# Notebook: a three-helix minibinder against the sulfur carrier protein FdhD

Target, sulfur carrier protein FdhD from Thermoplasmatales (possibly one domain of it): MMPYISKNAVIIGRDRKFITDNVTVEEPLQISIENENRIYNVSVIMRTPVDDEALATGFLVNEGIIEPDKIIKVSKRSENNVCVSVESFNEDLLKNRNFYVNSSCGVCGKTDIENVFIKSHGIVRSQSRTDHSIILGLPDKMMKNQKIFSYTGGIHAAALFDLNGNMISISEDIGRHNAVDKTIGKMILKNVYRMEDSILQVSGRAGFEILQKASMFGVSIVSSVSAPSSLAIDVAETFNITLISFVRKNRMNIYSHPERIL

Starting binder, 79 residues, the first template: MSFLNIKFDPKSEADRIEYELFRKFAKLFESVLREYEEKGDKDAVRFMYDLLMRFKAKNPKIKKAVDEMLEILKKLLDQ

Predicted starting complex, target first:
């Protein structure tokens, strides 16, 4: 399935012109868990159909539904269906999600599990530092690797970097949360379940959900080109994450734990 | 009214650490309630509910406070 599709459009500038244009695909993905020969439908997420195994893996782990070390295999059952086979999962989470499941193709039928997650309550403990110039360079490094964006101009991205600014993982999706889940999910599929001393760069707003997902993976620095929200700042402060917003070639605003940035 | 006003006299280092974490989460709880009052954001409420479920308070006074916070959040989610 292609991540973009041609659509007819009219451009109005000095002239009126008919074109075909590349548009990012948004389609539903059914995410399911298999345990002891039973299949549990967890959520339907509206996404761009690329890296679906990473999306499902990252989503289930970042939402606390499964522990990453309990994954047996990840299977794409159809173009719009991924099943994660696990040794165990938290059934209580699926029961509690009933408040959000019914009407929301693409809205997370969000459920959260306490026991799958960090016994340390998700607080980042990294004391490592990085030069501000590394942060200033990250949006351009990410942009150079946004393959779908180069065709459509209308997709979100997320990338993990080390503290030297080397890219470790990158993903694109029409949903900004999905891009983060894909990026982290790729690491989990490589048996990397946490990476303290890492930077998560996002192309969109870093809302509280992005900070929650970052905390679950142990990310110490979150960098965004967009504005923060007050709740995102409060979450970042609570979890000891350095939140950087309005990142441009020659400026940044640091809203929490600025001691990590030299 | 405010869970930040709950007074607690820690008997051990473990109690002190638990109380300090509780205060961090209580402060975040108030931010989440404010966000809900302003924008009706149930996703933030669900986030806070799950965070407090993971807290696993051992001290009875802190556990009682966390349980009261969870009841408030659940009522908001049930609306």
């Amino acid at each position: 399935m292609m991540p973009y599709i041609s659509k007819n459009a009219v451009i109005i500038g000095r002239d009126r012109k008919f074109i075909t244009d590349n548009v990012t695909v948004e389609e539903p993905l059914q995410i399911s868990i298999e345990n002891e020969n039973r299949i549990y439908n967890v959520s339907v997420i509206m996404r761009t159909p690329v890296d679906d195994e990473a999306l499902a893996t990252g989503f289930l782990v970042n939402e606390g539904i499964i522990e990453p070390d309990k994954i047996i295999k990840v299977s794409k059952r159809s173009e719009n269906n991924v099943c994660v086979s696990v040794e165990s999962f938290n059934e209580d989470l699926l029961k509690n999600r009933n408040f959000y499941v019914n009407s929301s193709c693409g809205v997370c039928g969000k459920t959260d599990i306490e026991n799958v997650f960090i016994k340390s309550h998700g607080i980042v403990r990294s004391q490592s530092r990085t030069d501000h110039s590394i942060i200033l360079g990250l949006p351009d490094k990410m942009m150079k690797n946004q393959k779908i964006f180069s065709y459509t101009g209308g997709i979100h991205a997320a990338a993990l970097f080390d503290l030297n600014g080397n890219m470790i993982s990158i993903s694109e999706d029409i949903g900004r949360h999905n891009a983060v889940d894909k990026t982290i999910g790729k690491m989990i599929l490589k048996n990397v379940y946490r990476m303290e001393d890492s930077i998560l760069q996002v192309s969109g707003r870093a809302g509280f959900e992005i900070l929650q997902k970052a905390s679950m993976f142990g990310v110490s620095i979150v960098s965004s080109v967009s504005a923060p929200s007050s709740l995102a700042i409060d979450v970042a402060e609570t979890f000891n994450i350095t939140l950087i917003s309005f990142v441009r070639k020659n400026r940044m605003n640091i809203y929490s734990h600025p001691e990590r940035i030299l | 009214m405010s869970f930040l006003n709950i007074k607690f006299d820690p008997k051990s280092e473990a109690d002190r650490i638990e109380y300090e974490l509780f205060r961090k989460f209580a402060k975040l709880f108030e931010s989440v309630l404010r966000e809900y009052e302003e924008k009706g954001d149930k996703d933030a409420v669900r986030f806070m509910y799950d965070l407090l479920m993971r807290f696993k308070a051992k001290n009875p006074k802190i556990k009682k406070a966390v349980d009261e916070m969870l009841e408030i959040l659940k009522k908001l989610l049930d609306q």

D234 of the target stood out in this site: an acid on a helix whose neighbours L231, V235 and F239 are greasy. The starting binder met that helix with its own first helix, where S31 was hydrogen-bonded to D234, L28 lay over D234, V235 and T238, and E35 rested on L231. Further along the same binder helix, F25 touched the target's H121 and T238, and L21 touched H121 and I123. The binder's second helix placed A44 on F208, F47 among F208, Q212, V235 and F239, and L51 on F239. D43 sat near E209, acid facing acid.

Structures and outcomes alike were computed, by comparing a model's predicted interfaces; nothing here was measured. Each round changed the template, meaning the best design so far.

## Round 1: F47->M, Y49->M, K74->Q

All three changes were made together. On the binder's second helix, F47 filled a pocket formed by F208, Q212, V235 and F239, while Y49 had no steady contact. K74, on the third helix, had none either. The combination appeared detrimental to predicted binding, so the template stayed. M47 kept F208, Q212 and V235 but lost F239, even though the binder shifted and F25 reached F239 instead. Losing an aromatic ring among aromatic neighbours may have contributed, but the three changes were not separated.

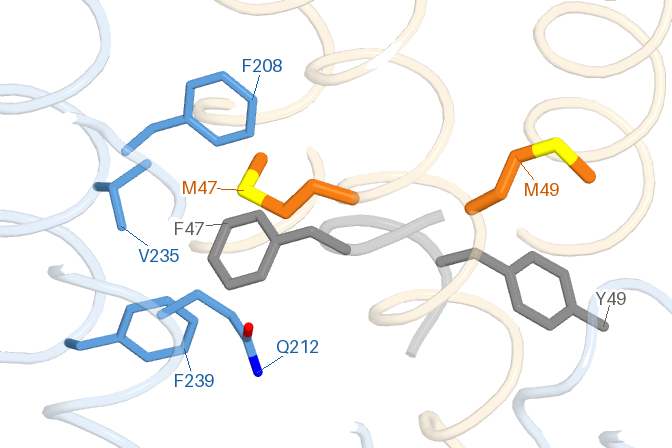
Close-up of F47->M and Y49->M, with the old side chains gray, the new ones orange and target residues F208, Q212, V235 and F239 blue. Each close-up shows one of several predicted models, with close polar atoms joined by dashes; the text counts only contacts that most of the models share.

## Round 2: Y49->M

This round tested the second-helix change alone, at a position where Y49 held nothing steadily. Under Y49->M, the predicted affinity of this binder hardly moved, and the template was kept. M49 now lay against the target's Y100, and after a small shift of the binder D50 touched L93. Both side chains are sizeable and partly greasy, which may be why the swap was tolerated at the edge of the interface.

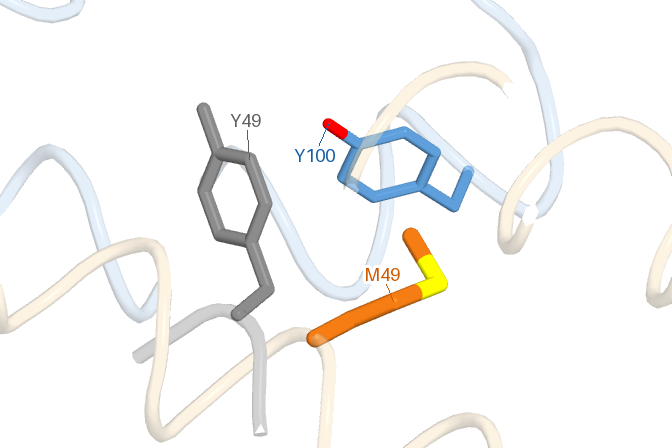
Close-up of Y49->M, with target residue Y100 drawn.

## Round 3: S31->N

S31 sat mid-interface on the first helix, touching D234 and hydrogen-bonded to it. Asparagine is also polar, but larger. With S31->N, this binder was predicted to grip the target far worse, and the change was dropped. Yet N31 still showed both the hydrogen bond and the contact with D234, so the listed contacts do not explain the loss. The extra bulk in a close-fitting spot is one possible cause.

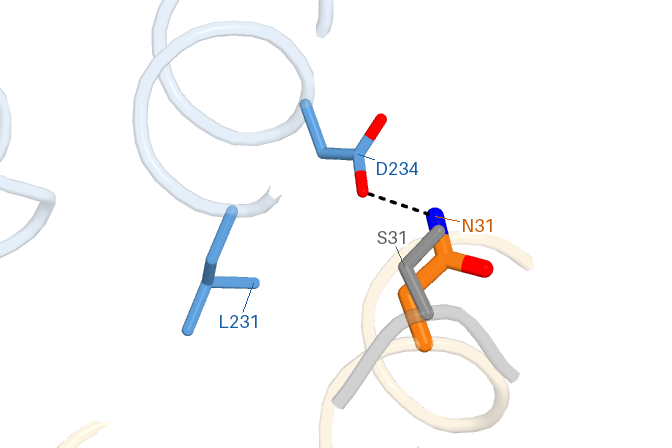
Close-up of S31->N, with target residues L231 and D234 drawn.

## Round 4: L52->V

L52 lay on the second helix without steady contact to the target, and V52 is one carbon shorter. Relative to the template, L52->V made the binder a poorer predicted binder of the target, so L52 remained. V52 made no steady contact either. The interface therefore offers no explanation; a side chain facing away from the target may instead matter to the binder's own packing.

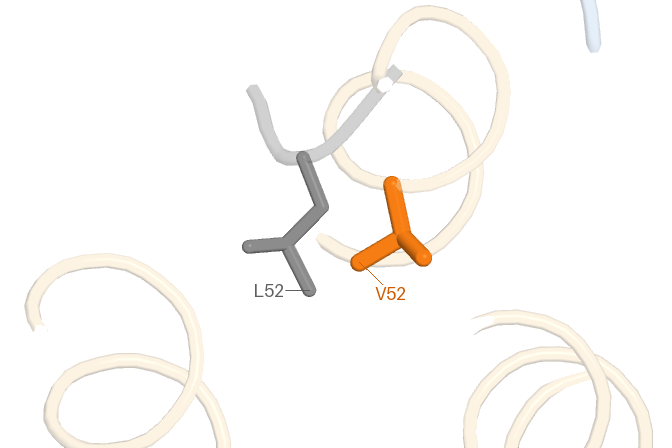
Close-up of L52->V, where no target residue is close enough to be drawn.

## Round 5: D43->N, R46->K, L51->E

Three second-helix positions changed at once. D43 sat near the like-charged E209, R46 touched nothing steadily, and L51 rested on F239. If these changes were made together, the binder was predicted to bind the target worse, and the template stood. N43 removed the acid-acid pairing but only grazed F208. K46 came up against R97, positive beside positive. E51 still touched F239, while the shifted binder brought F25 onto F239 and R54 onto S120. A charged side chain against greasy F239 is a plausible weakness, though the blame cannot be divided.

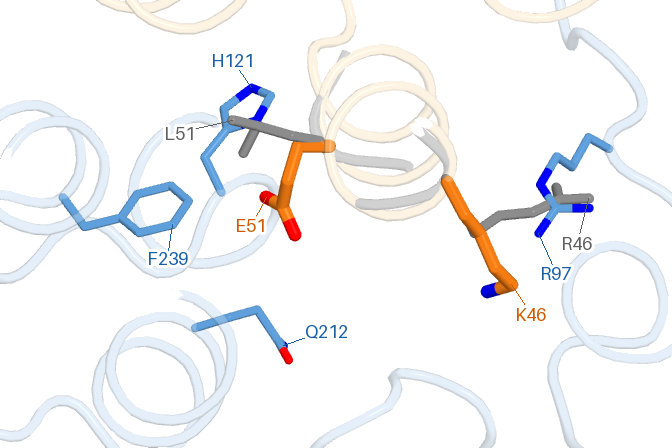
Close-up of R46->K and L51->E, the old binder laid onto the new pose, with target residues R97, H121, Q212 and F239 drawn.

## Round 6: A44->F, F55->Y, K56->R

A44 was a small residue resting on F208. F55, toward the end of the second helix, made only slight contact with H121, and K56, in the loop beyond, made no steady contact. Together the changes appeared strongly detrimental to predicted binding, and none was kept. F44 spread over F208, L231 and V235, Y55 settled on H121, R56 skimmed F117 and H121, and K24 gained a hydrogen bond to N240. But F47 lost F239, and D43 moved away from E209. A large ring at 44 may have crowded F47, though the other two changes came with it.

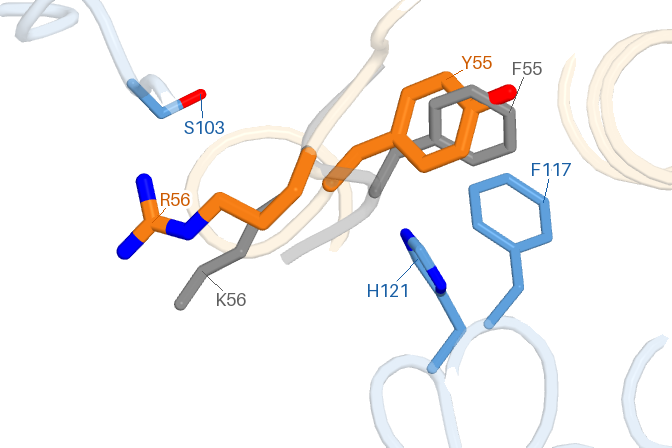
Close-up of K56->R and F55->Y, the old binder laid onto the new pose, with target residues S103, F117 and H121 drawn.

## Round 7: K24->R, L51->F, K74->E

K24, on the first helix, only brushed T238; L51 rested on F239; K74 on the third helix had no steady contact. Under these three changes, the predicted affinity of this binder moved downward, and the template was unchanged. This happened despite apparent gains: the R24 side chain was hydrogen-bonded to the backbone of E237 and T238 and to N240, F51 covered H121 as well as F239, and F25 reached I123. E74 merely came near N98. The contacts do not explain the result, a reminder that more contacts need not mean a better predicted binder.

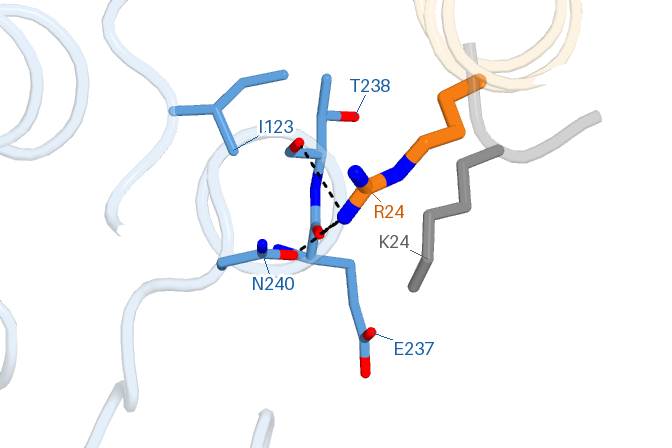
Close-up of K24->R, with target residues I123, E237, T238 and N240 drawn.

## Round 8: L28->P

L28 lay in the middle of the first helix, against D234, V235 and T238. Proline cannot supply the usual backbone hydrogen bond within a helix and tends to kink it. With L28->P, this binder was predicted to grip the target much worse, and L28 stayed. The model could no longer place the binder reliably, so no new contacts can be read. Disruption of the helix, along with loss of leucine's greasy surface, is the likely reason.

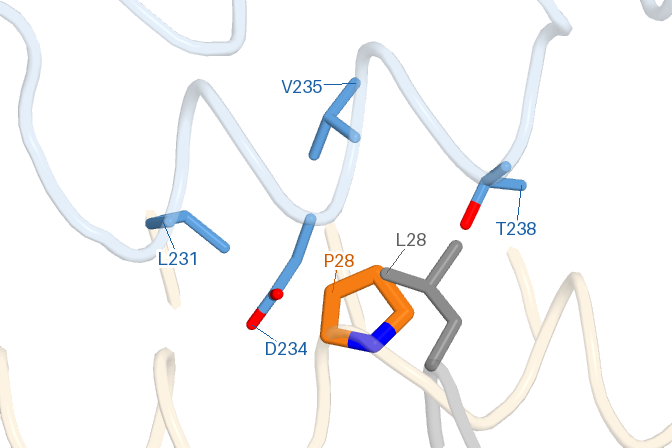
Close-up of L28->P, with target residues L231, D234, V235 and T238 drawn.

## Round 9: L21->I, M53->I, K74->Q

L21, near the middle of the first helix, touched H121 and I123. M53 on the second helix and K74 on the third had no steady contacts. Relative to the template, the three changes together made the binder a better predicted binder of the target, and all were carried forward. I21 lay on F117 and I123, and I53 reached L93; Q74 still touched nothing. Elsewhere, F25 gained F239, while D50 gained L93 and a salt bridge with R97. Greasy contacts and a matched charge may both have helped, but no single change can claim the gain.

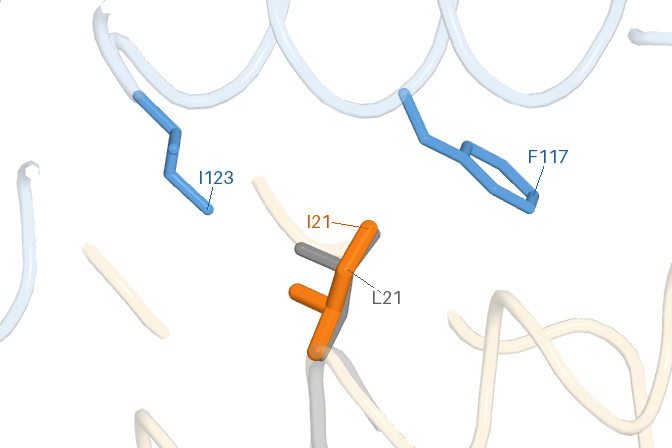
Close-up of L21->I, the old binder laid onto the new pose, with target residues F117 and I123 drawn.

## Round 10: R46->Q

On the new template, R46 still had no steady contact from its place on the second helix. If R46->Q were made, the binder was predicted to bind the target about equally well, so R46 was retained. Q46 lay against R97. Glutamine is polar but uncharged, so it could sit beside that arginine without repulsion, apparently for no net benefit.

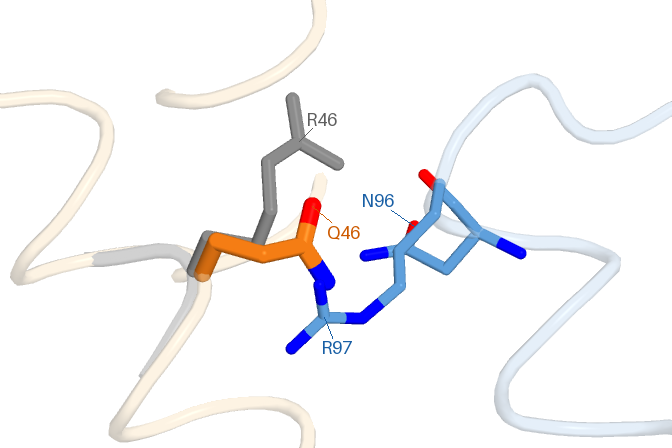
Close-up of R46->Q, with target residues N96 and R97 drawn.

## Round 11: E13->K, A44->Q, L70->M

E13, early in the first helix, and L70, on the third, had no steady contacts, while A44 rested on F208. The three changes together appeared strongly detrimental to predicted binding, and the template held. K13 came only loosely near E114, and M70 touched nothing. Q44 reached F208 and L231, while E35 exchanged its contact with L231 for a hydrogen bond to S230 and S31 lost its packing against D234. A longer, polar side chain may suit greasy F208 and L231 poorly, but its share of the loss is unknown.

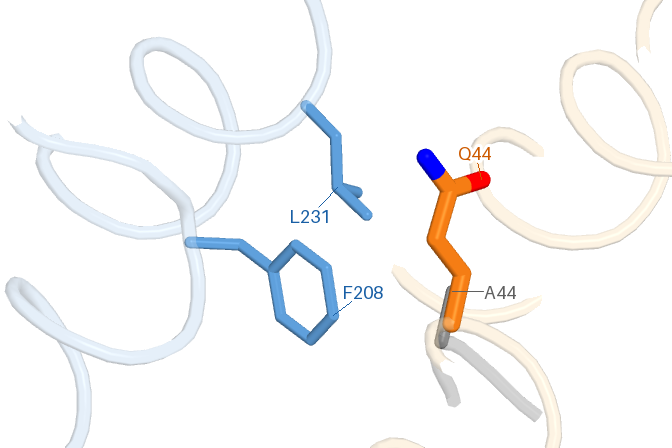
Close-up of A44->Q, with target residues F208 and L231 drawn.

## Round 12: R16->D, I17->N, L28->Y

All three changes fell on the first helix. R16 had no steady contact, I17 lay on E114, and L28 covered D234, V235 and T238. Under this combination, the predicted affinity of this binder moved sharply downward, and nothing was carried forward. The model gave no dependable placement, so the new side chains' contacts are unknown. Tyrosine is bulkier than leucine and may not have fitted at 28, but the other two changes could also have contributed.

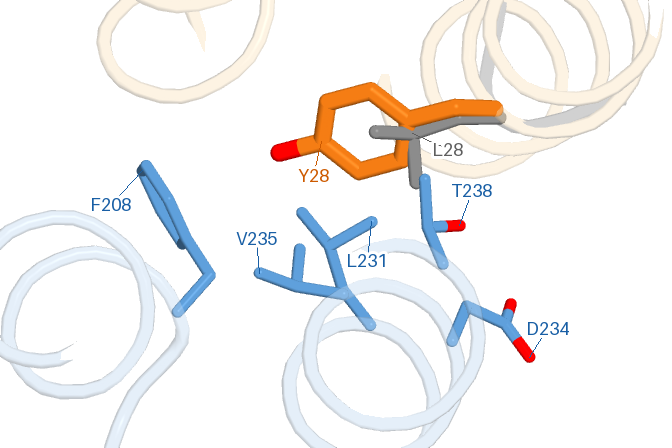
Close-up of L28->Y, the variant laid onto the earlier design's pose, with target residues F208, L231, D234, V235 and T238 drawn.

## Round 13: L51->I, R54->A, E71->D

L51 rested on F239. R54, farther along the second helix, was loosely surrounded by E63, G64, L93, H121, Q212 and M216. E71, on the third helix, had no steady contact. With these changes, this binder was predicted to grip the target worse, and the template remained. I51 kept F239, D71 still touched nothing, and the binder shifted so that A54 met K119. Loss of arginine's length and charge at 54 is a reasonable suspect, though not an isolated one.

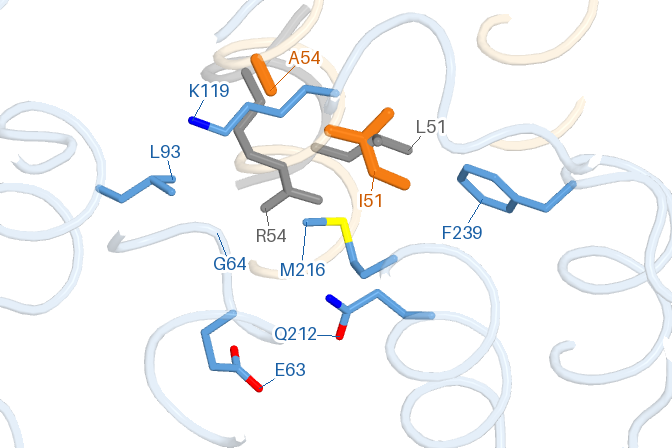
Close-up of R54->A and L51->I, with target residues E63, G64, L93, K119, Q212, M216 and F239 drawn.

## Round 14: F25->L, V32->R, L70->I

F25 touched H121, T238 and F239 from the first helix. V32, on the same helix, made slight contact with L231, and L70 on the third made none. Relative to the template, the three changes made the binder a far poorer predicted binder of the target, and they were dropped. No reliable placement emerged. Losing the ring at 25 and putting a charge near L231 may both have hurt; the round cannot separate them.

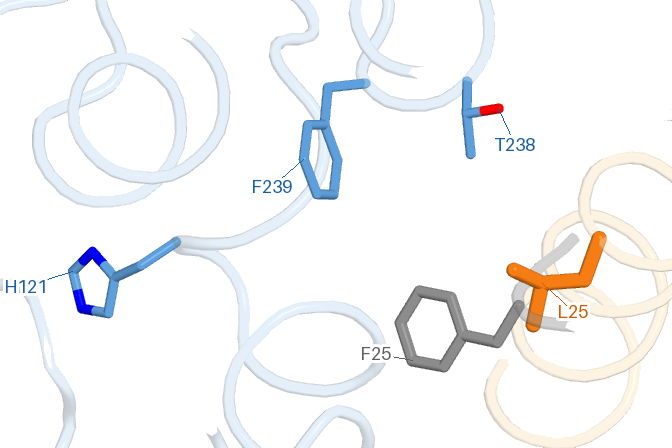
Close-up of F25->L, with target residues H121, T238 and F239 drawn.

## Round 15: Y49->M

This change was repeated on the newer template, where Y49 grazed N96. If Y49->M were made, the binder was predicted to bind the target about equally well, so Y49 stayed. M49 had no steady contact. With so little to lose at this edge, near-neutrality is unsurprising.

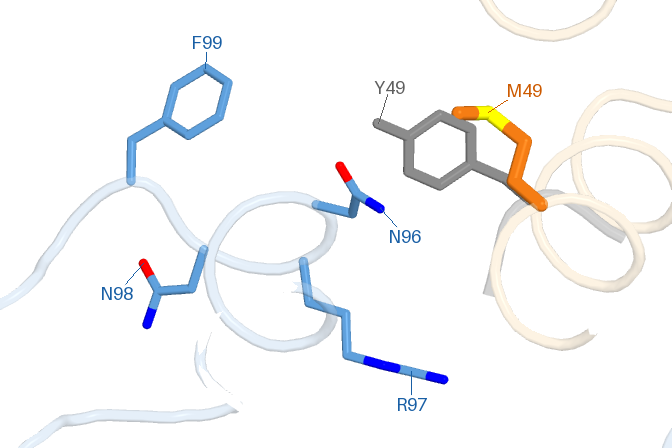
Close-up of Y49->M, with target residues N96, R97, N98 and F99 drawn.

## Round 16: I17->E

I17 lay against E114 from the first helix, a greasy side chain beside an acid. I17->E appeared beneficial to predicted binding, and E17 entered the template. The new side chain formed a salt bridge with R125 on a target loop. Pairing opposite charges is the likely reason, and here the change stood alone.

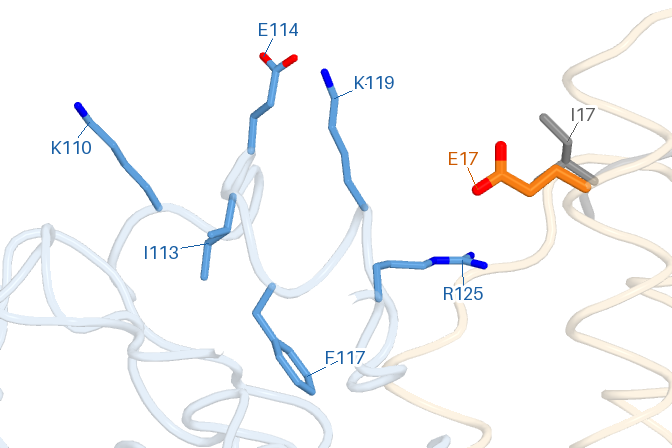
Close-up of I17->E, with target residues K110, I113, E114, F117, K119 and R125 drawn.

## The final template

The round 16 design was the overall best, and it was predicted to be far better than the starting binder. It carries I17->E, L21->I, M53->I and K74->Q.

Final binder: MSFLNIKFDPKSEADREEYEIFRKFAKLFESVLREYEEKGDKDAVRFMYDLLIRFKAKNPKIKKAVDEMLEILQKLLDQ

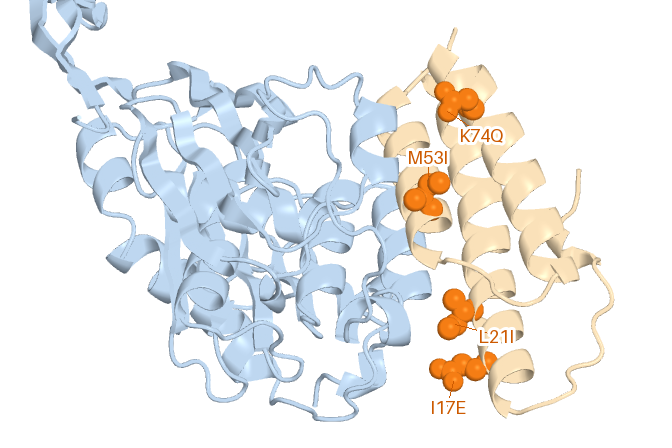
The whole final complex, with the target pale blue, the binder pale orange and the side chains that differ from the start shown as orange spheres.

## What this target wants from a binder

The predictions favor a first helix that is greasy where it crosses H121, I123, V235, T238 and F239. Position 28 wants leucine: proline alone was strongly unfavorable, and tyrosine failed in company. F25 looks worth keeping, though its replacement was tested only alongside others. At 31, serine beside D234 is favored over asparagine, even though both can hydrogen-bond. At 17, an acid to meet R125 is the clearest single gain.

On the second helix, a small residue at 44 facing F208 and an aromatic one at 47 look sensible, but neither was isolated. L51 suits F239; glutamate, phenylalanine and isoleucine appeared there only in losing combinations. Isoleucines at 21 and 53 came with a gain they share with Q74. In the final model, D50 pairs with R97, and R54's side chain is hydrogen-bonded to the backbone of E63; both seem worth preserving. Positions 46 and 49 are more forgiving, as R46->Q and Y49->M were near neutral.

The things to avoid are proline within the first helix, added bulk at 31 and, more tentatively, charge against F239 or L231. L52 deserves care too, although it does not touch the target. Contacts alone are a poor guide: several changes added them and were still predicted to bind worse.